Engineer: A phenylalanine sits between a glutamate and a serine on one strand of this site, offering an aromatic ring amid polar partners. The target is a cupin 2 conserved barrel domain protein from the Parcubacteria group.

Its sequence: MKNLLPLVPKQIIKEIEYQSDSIISKVLLQSEKLNLTLFAMAAGQEFSPHTTTREVIVHILEGKGDFMLGDVWHKFGPGDYFYMPEKLLHAIKAKSNFKFLLYLY

The starting minibinder, our first template: MLADVRESRSVTRDAGTGTMRWKARFETPRHTIDVEARQRPSGTYAVQRYDDQAAFAMASKQRKDQSDALARFDELSERALRKLESQ

Predicted starting complex, target first:
């Protein structure tokens, strides 16, 4: 089990930094019941269509990005959140520098 | 004993942009890992791994050289196969 969760208040967007032309992730918690992972995508970065066997909650923290959910594209910005059921096909395009938090359960 | 892993591969070209995409899929009944190298319209390459049981898709920096991108694609493909065979 990996656990980087703070015992004191922290601002989550400061826990990860963008890197040029890159996608960076940081696992904050990895257990059998929950994975919590923070992503920073530089503008223009993408994830191709793929699936996961886990249920996912996505919480947008900073910037603008598009998610394909099934076969429909949606635009997201800070504060937005949404659910992806098991095996939902999804893709991601960072329209700006883009940070989001994934909860996998 | 090592698990039987199904492996499939494709190389495709986008008809509109002419860009190339290489995919390798490794799967057992409960676990699928996809590895992808793709040419972007800018001429750089992305190499990415998608593990359907992992917390996240693995990302990498953009690469300028096709041979470097395909070497990384092969490396990630070998790791994916070994990971699934060890289950």
């Amino acid at each position: 089990m990996k656990n980087l969760l703070p015992l004191v208040p922290k601002q989550i967007i400061k826990e990860i930094e963008y890197q040029s032309d890159s996608i960076i992730s940081k696992v904050l918690l990895q257990s059998e019941k929950l994975n919590l992972t923070l992503f920073a995508m530089a503008a223009g970065q993408e994830f191709s269509p793929h699936t996961t066997t886990r249920e996912v909650i996505v919480h947008i923290l900073e910037g603008k990005g598009d998610f394909m959910l099934g076969d429909v594209w949606h635009k997201f910005g800070p504060g937005d959140y949404f659910y992806m059921p098991e095996k939902l096909l999804h893709a991601i395009k960072a329209k700006s520098n883009f940070k989001f938090l994934l909860y996998l359960y | 004993m090592l698990a039987d892993v199904r492996e499939s591969r494709s190389v495709t070209r986008d008809a509109g942009t002419g860009t190339m995409r290489w995919k390798a899929r490794f799967e057992t009944p409960r676990h699928t890992i996809d590895v992808e190298a793709r040419q972007r319209p800018s001429g750089t390459y992305a190499v990415q791994r998608y593990d359907d049981q992992a917390a996240f898709a693995m990302a990498s920096k953009q690469r300028k050289d096709q041979s470097d991108a395909l070497a990384r694609f092969d490396e990630l493909s070998e790791r994916a196969l070994r990971k699934l065979e060890s289950q």

How does it sit?

Analyst: All structures and outcomes here come from prediction, not measurement, and real binding may differ. Binder strands lie against the target's Glu46, Phe47 and Ser48, while a binder loop runs from the target's Thr53 across to its Asp21.

Engineer: Would phenylalanine in place of the binder's Ala59 outcompete the template?

Analyst: No, it is predicted to lose. Alanine only grazes the target's Ile23, while the ring packs against Ile23, Ser25, Phe39 and Phe47. But the binder's Phe56 and Ala57 lose packing, and its Gln62 loses a backbone hydrogen bond. The ring may displace its own loop.

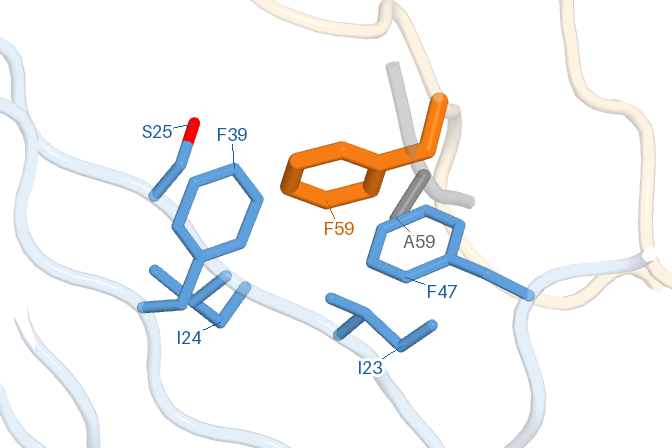
Phenylalanine replacing Ala59 near target Ile23, Phe39 and Phe47, with the old side chain gray, the new orange and the target blue. The close-ups each come from a single predicted structure, whose polar contacts are dashed; a bond that most other predictions lack is treated as absent in the text.

Engineer: With glutamate in place of Gln48 and valine in place of Asp52, is the complex more or less stable?

Analyst: Far less stable, by prediction, with no reliable pose. Gln48 hydrogen-bonds to the backbone of the target's Glu46, where another acid might be repelled. Asp52 bonds through its backbone to the target's Thr52 and Thr53. Either replacement could be responsible.

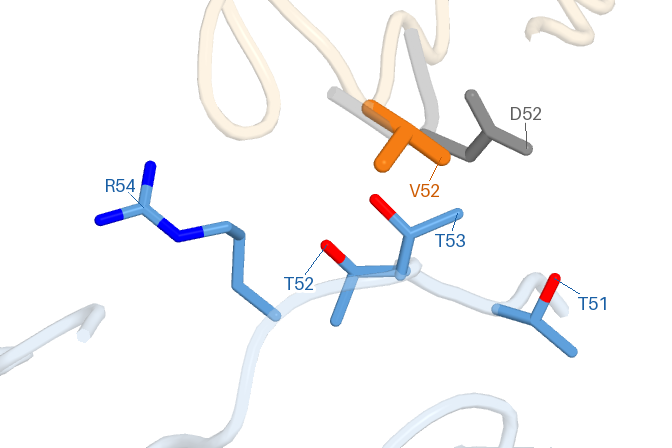
Valine replacing Asp52, overlaid on the earlier pose near target Thr52 and Thr53.

Engineer: Are glutamine in place of Ala55 and arginine in place of Ala59 harmful or helpful?

Analyst: Very harmful, the prediction suggests, and the binder's placement becomes uncertain. These loop alanines lie by the target's Asn35 and Ile23 respectively, where long polar side chains may not fit.

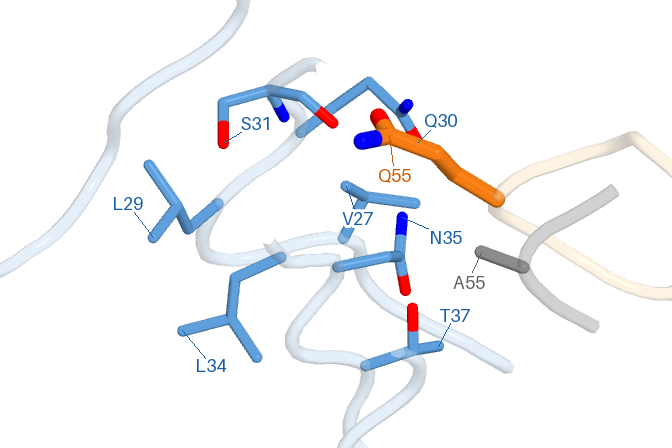
Glutamine replacing Ala55, overlaid on the earlier pose near target Asn35 and Thr37.

Engineer: Do alanine in place of Arg21 and leucine in place of Tyr50 compromise binding?

Analyst: Yes, predicted binding suffers. Alanine gives up arginine's hydrogen bond to the target's Ser48. Leucine still rests on the target's Ser48 and His50, but lacks tyrosine's packing on Phe47 and bond to the Ser48 backbone. The binder's Gln48 picks up that backbone, apparently without making up the loss.

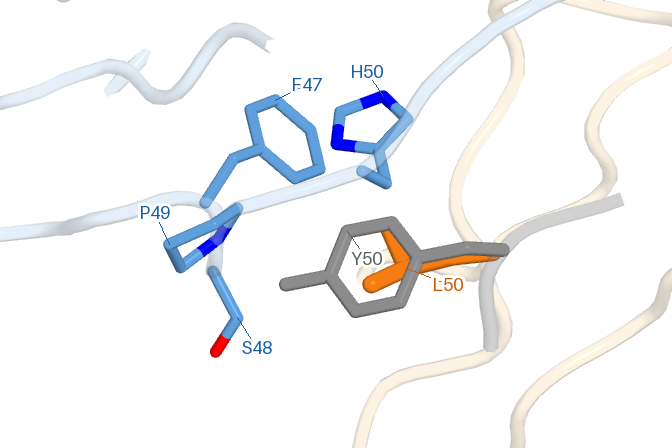
Leucine replacing Tyr50 beside target Phe47, Ser48 and His50.

Engineer: Would glutamate in place of Met58 outcompete the template?

Analyst: Yes, it is expected to, and this becomes the template. Methionine merely brushes the target's Phe47, and glutamate has no lasting contact, but the backbone of the binder's Ala57 gains a hydrogen bond to the target's Ser25. A residue content in water may let the loop settle better.

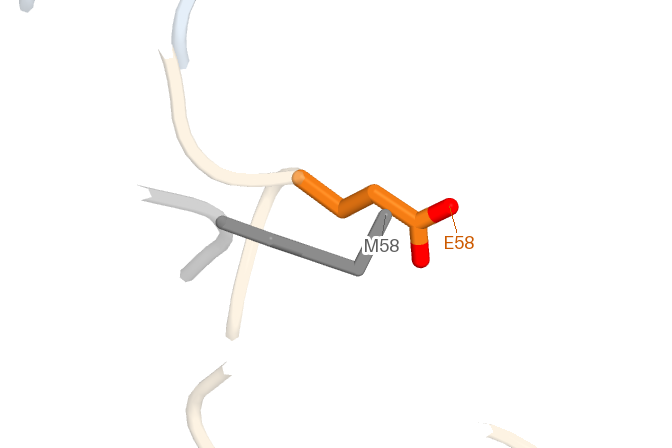
Glutamate replacing Met58, with no target residue close enough to draw.

Engineer: What happens to stability with glycine in place of Ala55 and threonine in place of Gln62?

Analyst: The modelled complex is more stable, so both carry forward. Glycine loses most of the packing alanine now has on the target's Leu104. Threonine packs less than glutamine but keeps the hydrogen bonds to the target's Asp21 backbone and Gln45. The binder's Arg38 gains packing on the target's Glu46, and Arg40 trades a bond to the target's Gly44 for a salt bridge with Glu46. That may explain the gain, though neither replacement can claim it alone.

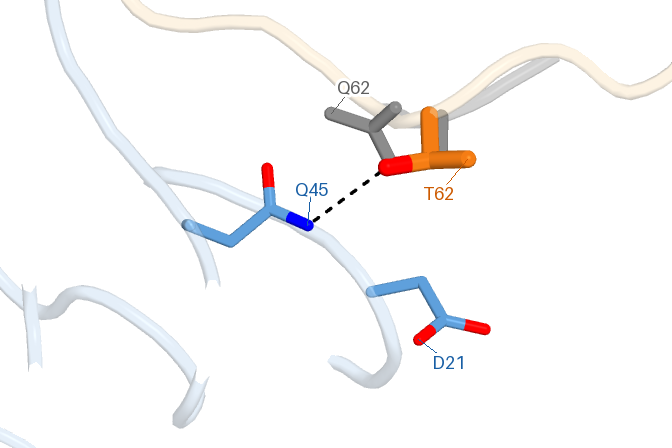
Threonine replacing Gln62 beside target Asp21 and Gln45.

Engineer: Do tryptophan in place of Tyr50 and arginine in place of Ala57 harm or help?

Analyst: They are predicted to harm badly, leaving no trustworthy pose. Tryptophan is bulkier and lacks the hydroxyl that probably bonds to the target's Ser48. Ala57 has no consistent contact in this template, but arginine could still crowd the loop.

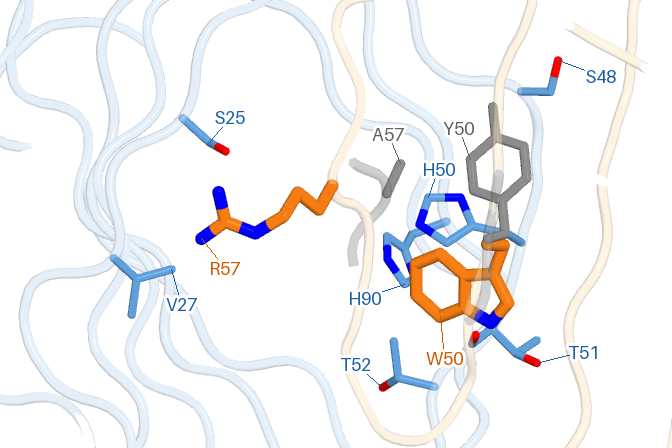
Tryptophan replacing Tyr50 and arginine replacing Ala57, overlaid on the earlier pose near target Ser25, Ser48 and His50.

Engineer: Is binding compromised by lysine in place of Arg38 and valine in place of Asp52?

Analyst: Yes, severely in the prediction, which finds no convincing arrangement. Arg38 bridges the target's Glu46 and Ser48. Lysine keeps the charge but not arginine's broad hydrogen-bonding head. Valine also alters the contact with the target's Thr53, so the blame is unresolved.

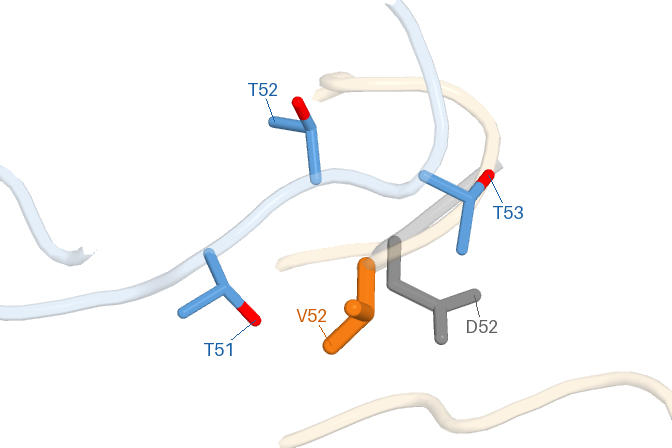
Valine replacing Asp52, overlaid on the earlier pose near target Thr51, Thr52 and Thr53.

Engineer: Would histidine in place of Asp52 beat the template?

Analyst: No, it is expected to lose heavily, with no dependable pose. Here the position is isolated. Asp52 packs on the target's Thr53 but hydrogen-bonds through its backbone, so I infer that its short acidic side chain helps shape the loop.

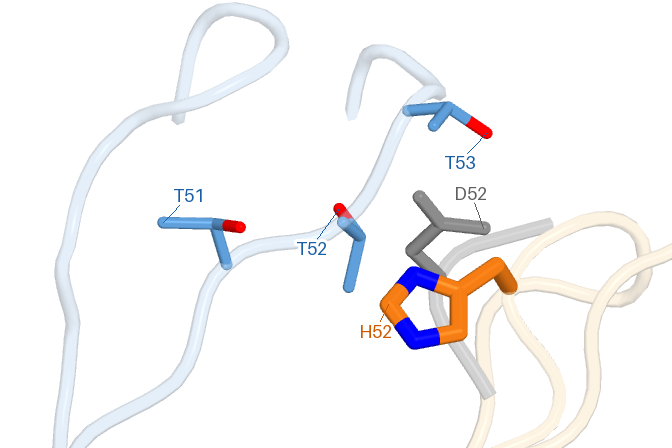
Histidine replacing Asp52 near target Thr51, Thr52 and Thr53.

Engineer: More or less stable with glutamine in place of Tyr50 and asparagine in place of Gln53?

Analyst: Much less stable, as computed, and the docking is unresolved. The binder's Gln53 only skims the target's Thr53, Arg54 and Leu104, so losing the tyrosine ring from the target's Phe47 and His50 is the likelier cause.

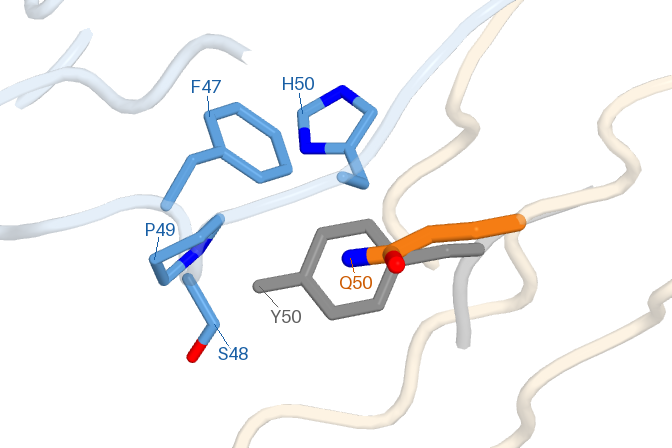
Glutamine replacing Tyr50 near target Phe47, Ser48 and His50.

Engineer: Phenylalanine in place of Arg38 with tyrosine in place of Lys61: harmful or helpful?

Analyst: Strongly harmful, it appears, with no firm predicted pose. Phenylalanine cannot supply arginine's salt bridge to the target's Glu46 or its hydrogen bonds. Tyrosine puts a rigid ring where flexible lysine rests on the target's Ser22.

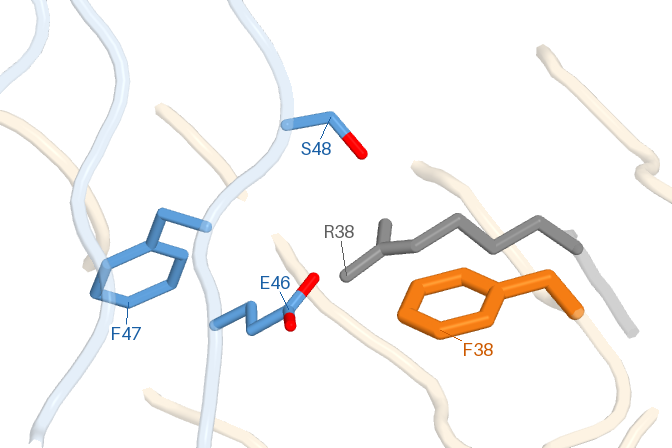
Phenylalanine replacing Arg38 near target Glu46, Phe47 and Ser48.

Engineer: Do serine in place of Gln48 and alanine in place of Gly55 compromise binding?

Analyst: Yes, predicted binding drops sharply. Alanine packs on the target's Thr37 and Leu104, improving on glycine's faint contact. But serine seems too short to reach the target's Glu46 backbone and Phe47 as glutamine does, and the binder's Arg38 also loses its bond to that backbone.

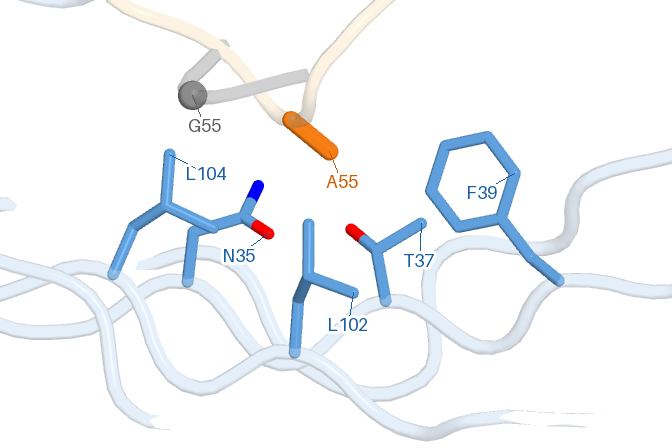
Alanine replacing Gly55 near target Thr37 and Leu104, with the old binder overlaid on the new pose.

Engineer: Would glutamate in place of Asp52 with alanine in place of Phe56 outcompete the template?

Analyst: No, it is predicted to fall far behind. Glutamate keeps the charge yet loses the backbone bonds to the target's Thr53, and alanine gives up the packing on its Phe39. The loop finds new backbone bonds to the target's Ser25, Asn35 and Thr37, but the binder's Arg38 and Arg40 lose their salt bridges to Glu46, suggesting a costly shift.

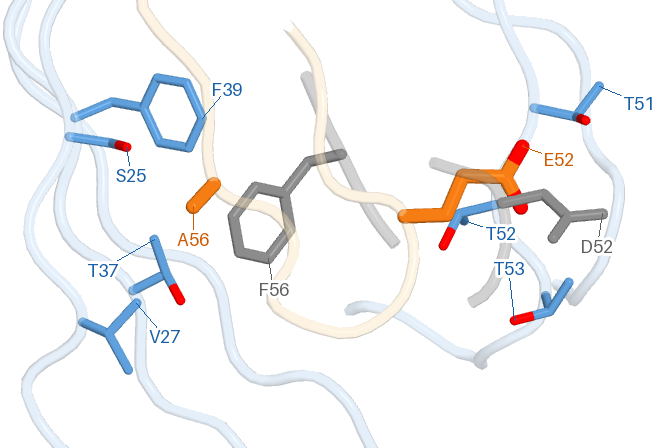
Glutamate replacing Asp52 and alanine replacing Phe56 near target Phe39 and Thr53.

Engineer: How stable is the complex with tyrosine in place of Arg38 and leucine in place of Phe56?

Analyst: Far less stable in the prediction, with no credible pose. Leucine remains hydrophobic, as suits the target's Phe39, while tyrosine removes the positive charge facing its Glu46. I suspect the tyrosine more.

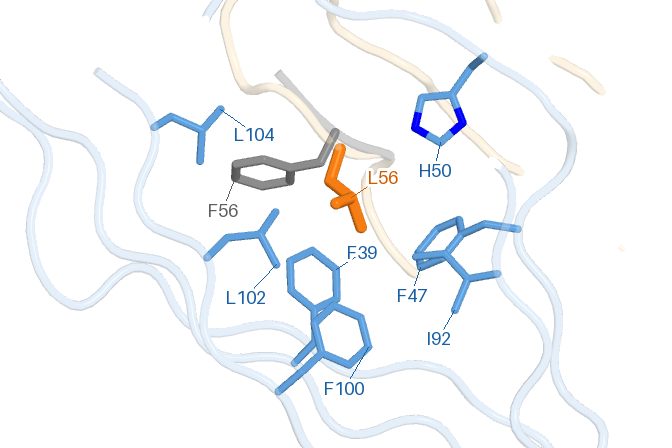
Leucine replacing Phe56 near target Phe39, Phe47 and Leu102.

Engineer: Is it harmful or helpful to combine tryptophan in place of Tyr50 with valine in place of Asp52?

Analyst: Very harmful, by prediction, and no clear pose emerges. The pair disturbs neighbouring holds on the target's Ser48 and Thr53. Neither appears alone in any step, so their shares are unknown.

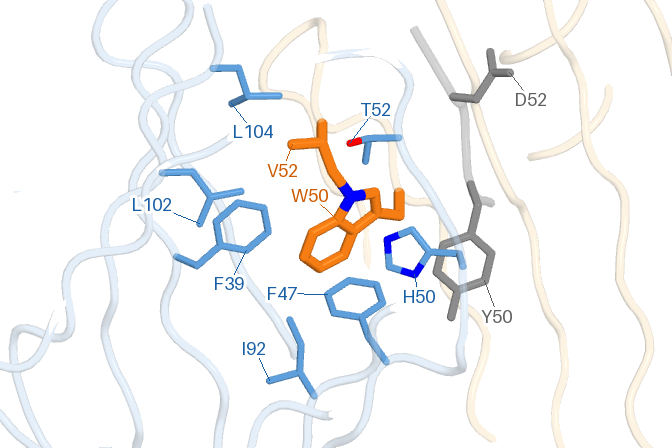
Tryptophan replacing Tyr50 and valine replacing Asp52 near target Phe47, His50 and Thr52.

Engineer: Do leucine in place of Glu36 and alanine in place of Arg38 compromise binding?

Analyst: Yes, the expected loss is large, with the pose in doubt. Both original strand residues hydrogen-bond to the target's Ser48. Nonpolar side chains cannot do that, or pair with its Glu46.

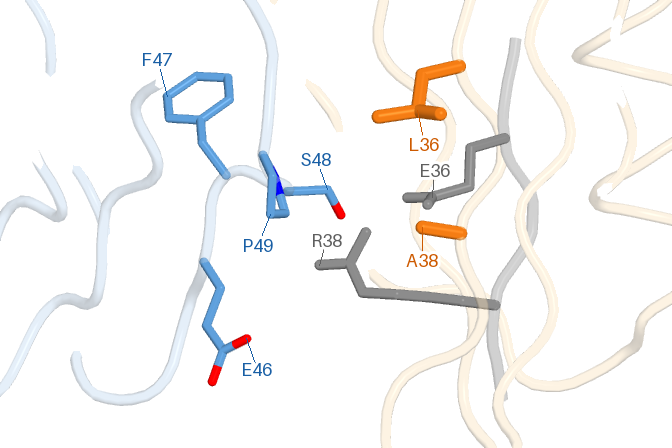
Leucine replacing Glu36 and alanine replacing Arg38 near target Glu46 and Ser48.

Engineer: Would methionine in place of Ala57 with isoleucine in place of Ala59 outcompete the template?

Analyst: No, it is predicted to lose badly, without a settled pose. Ala57 makes no regular contact, and Ala59 already packs on the target's Ile24. Extra bulk may push the loop off that strand.

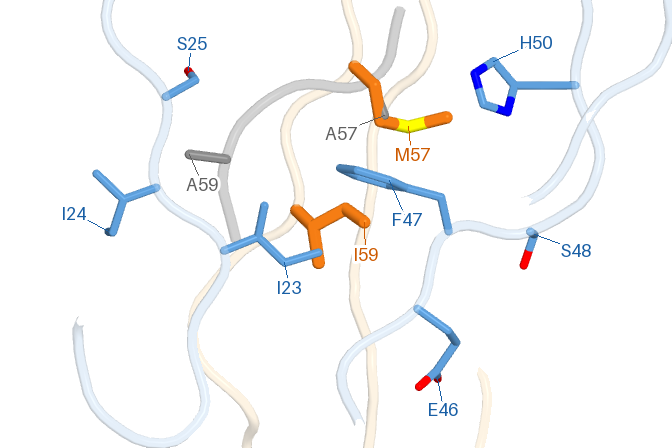
Methionine replacing Ala57 and isoleucine replacing Ala59, overlaid on the earlier pose near target Ile24, Ser25 and Phe47.

Engineer: With alanine in place of Gly55 and isoleucine in place of Phe56, is the complex more or less stable?

Analyst: More stable, as modelled, and both enter the template. Alanine packs on the target's Leu104, which glycine hardly reaches. Isoleucine gives up the packing on the target's Phe39 and only brushes Ser25 and Thr37, so contacts don't fully explain the gain. Alanine's presence here also points to the serine as the trouble in their earlier pairing.

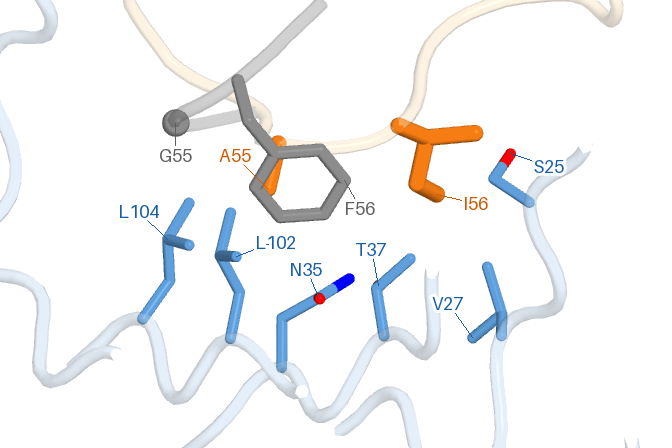
Alanine replacing Gly55 and isoleucine replacing Phe56 near target Ser25, Thr37 and Leu104, with the old binder overlaid on the new pose.

Engineer: Is tyrosine in place of Lys61, alone, harmful or helpful?

Analyst: Very harmful, the prediction says. Lysine lightly touches the target's Asp21 and Ser22, while tyrosine holds nothing steadily. The binder gains contacts with the target's Asp21, Ile23 and Gln45, but loses Arg38's packing on Glu46, Arg40's salt bridge and Ala57's bond to Ser25. The effect seems to spread through the loop.

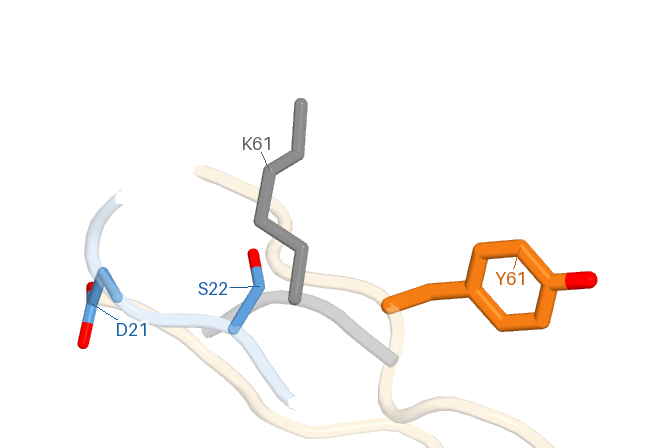
Tyrosine replacing Lys61 near target Asp21 and Ser22.

Engineer: Which design is best overall?

Analyst: The one with Ile56, Glu58 and Thr62, and position 55 back at alanine. It is predicted to bind far better than the start, with a confidently modelled interface.

Its sequence: MLADVRESRSVTRDAGTGTMRWKARFETPRHTIDVEARQRPSGTYAVQRYDDQAAIAEASKTRKDQSDALARFDELSERALRKLESQ

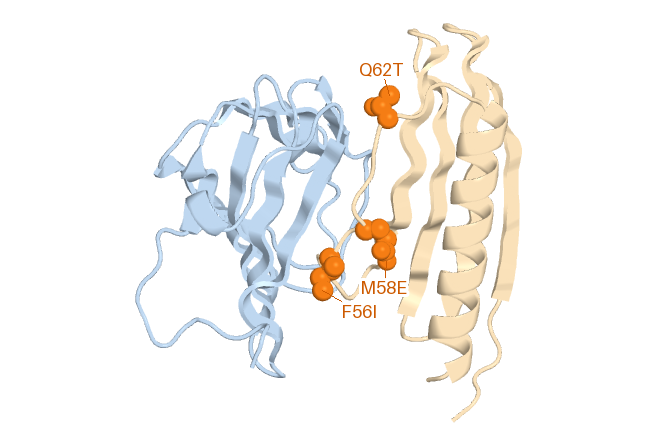
The final complex, with the target pale blue, the binder pale orange and side chains that differ from the start as orange spheres.

Engineer: So what does this target want?

Analyst: The predictions favor a polar network around one aromatic residue on the binder's strands. Arg38 and Arg40 pair with the target's Glu46, Glu36 and Arg38 bond to its Ser48, Gln48 reaches its Glu46 backbone, and Tyr50 covers its Phe47 and His50.

In the binder's loop they favor aspartate at 52 against the target's Thr53, and small residues at 55, 57 and 59. The backbones of Ala57, Ser60 and Thr62 can then bond to the target's Ser25, Ile23 and Asp21. Position 58 does well with glutamate, and 56 need not be aromatic.

They disfavor replacing Asp52 and putting aromatic rings at 59 or 61. Changes to Arg38, Gln48 and Tyr50 also fare poorly, though the evidence comes only from paired replacements. Above all, they argue against adding local contacts at the expense of the Glu46 network or the loop's backbone bonds.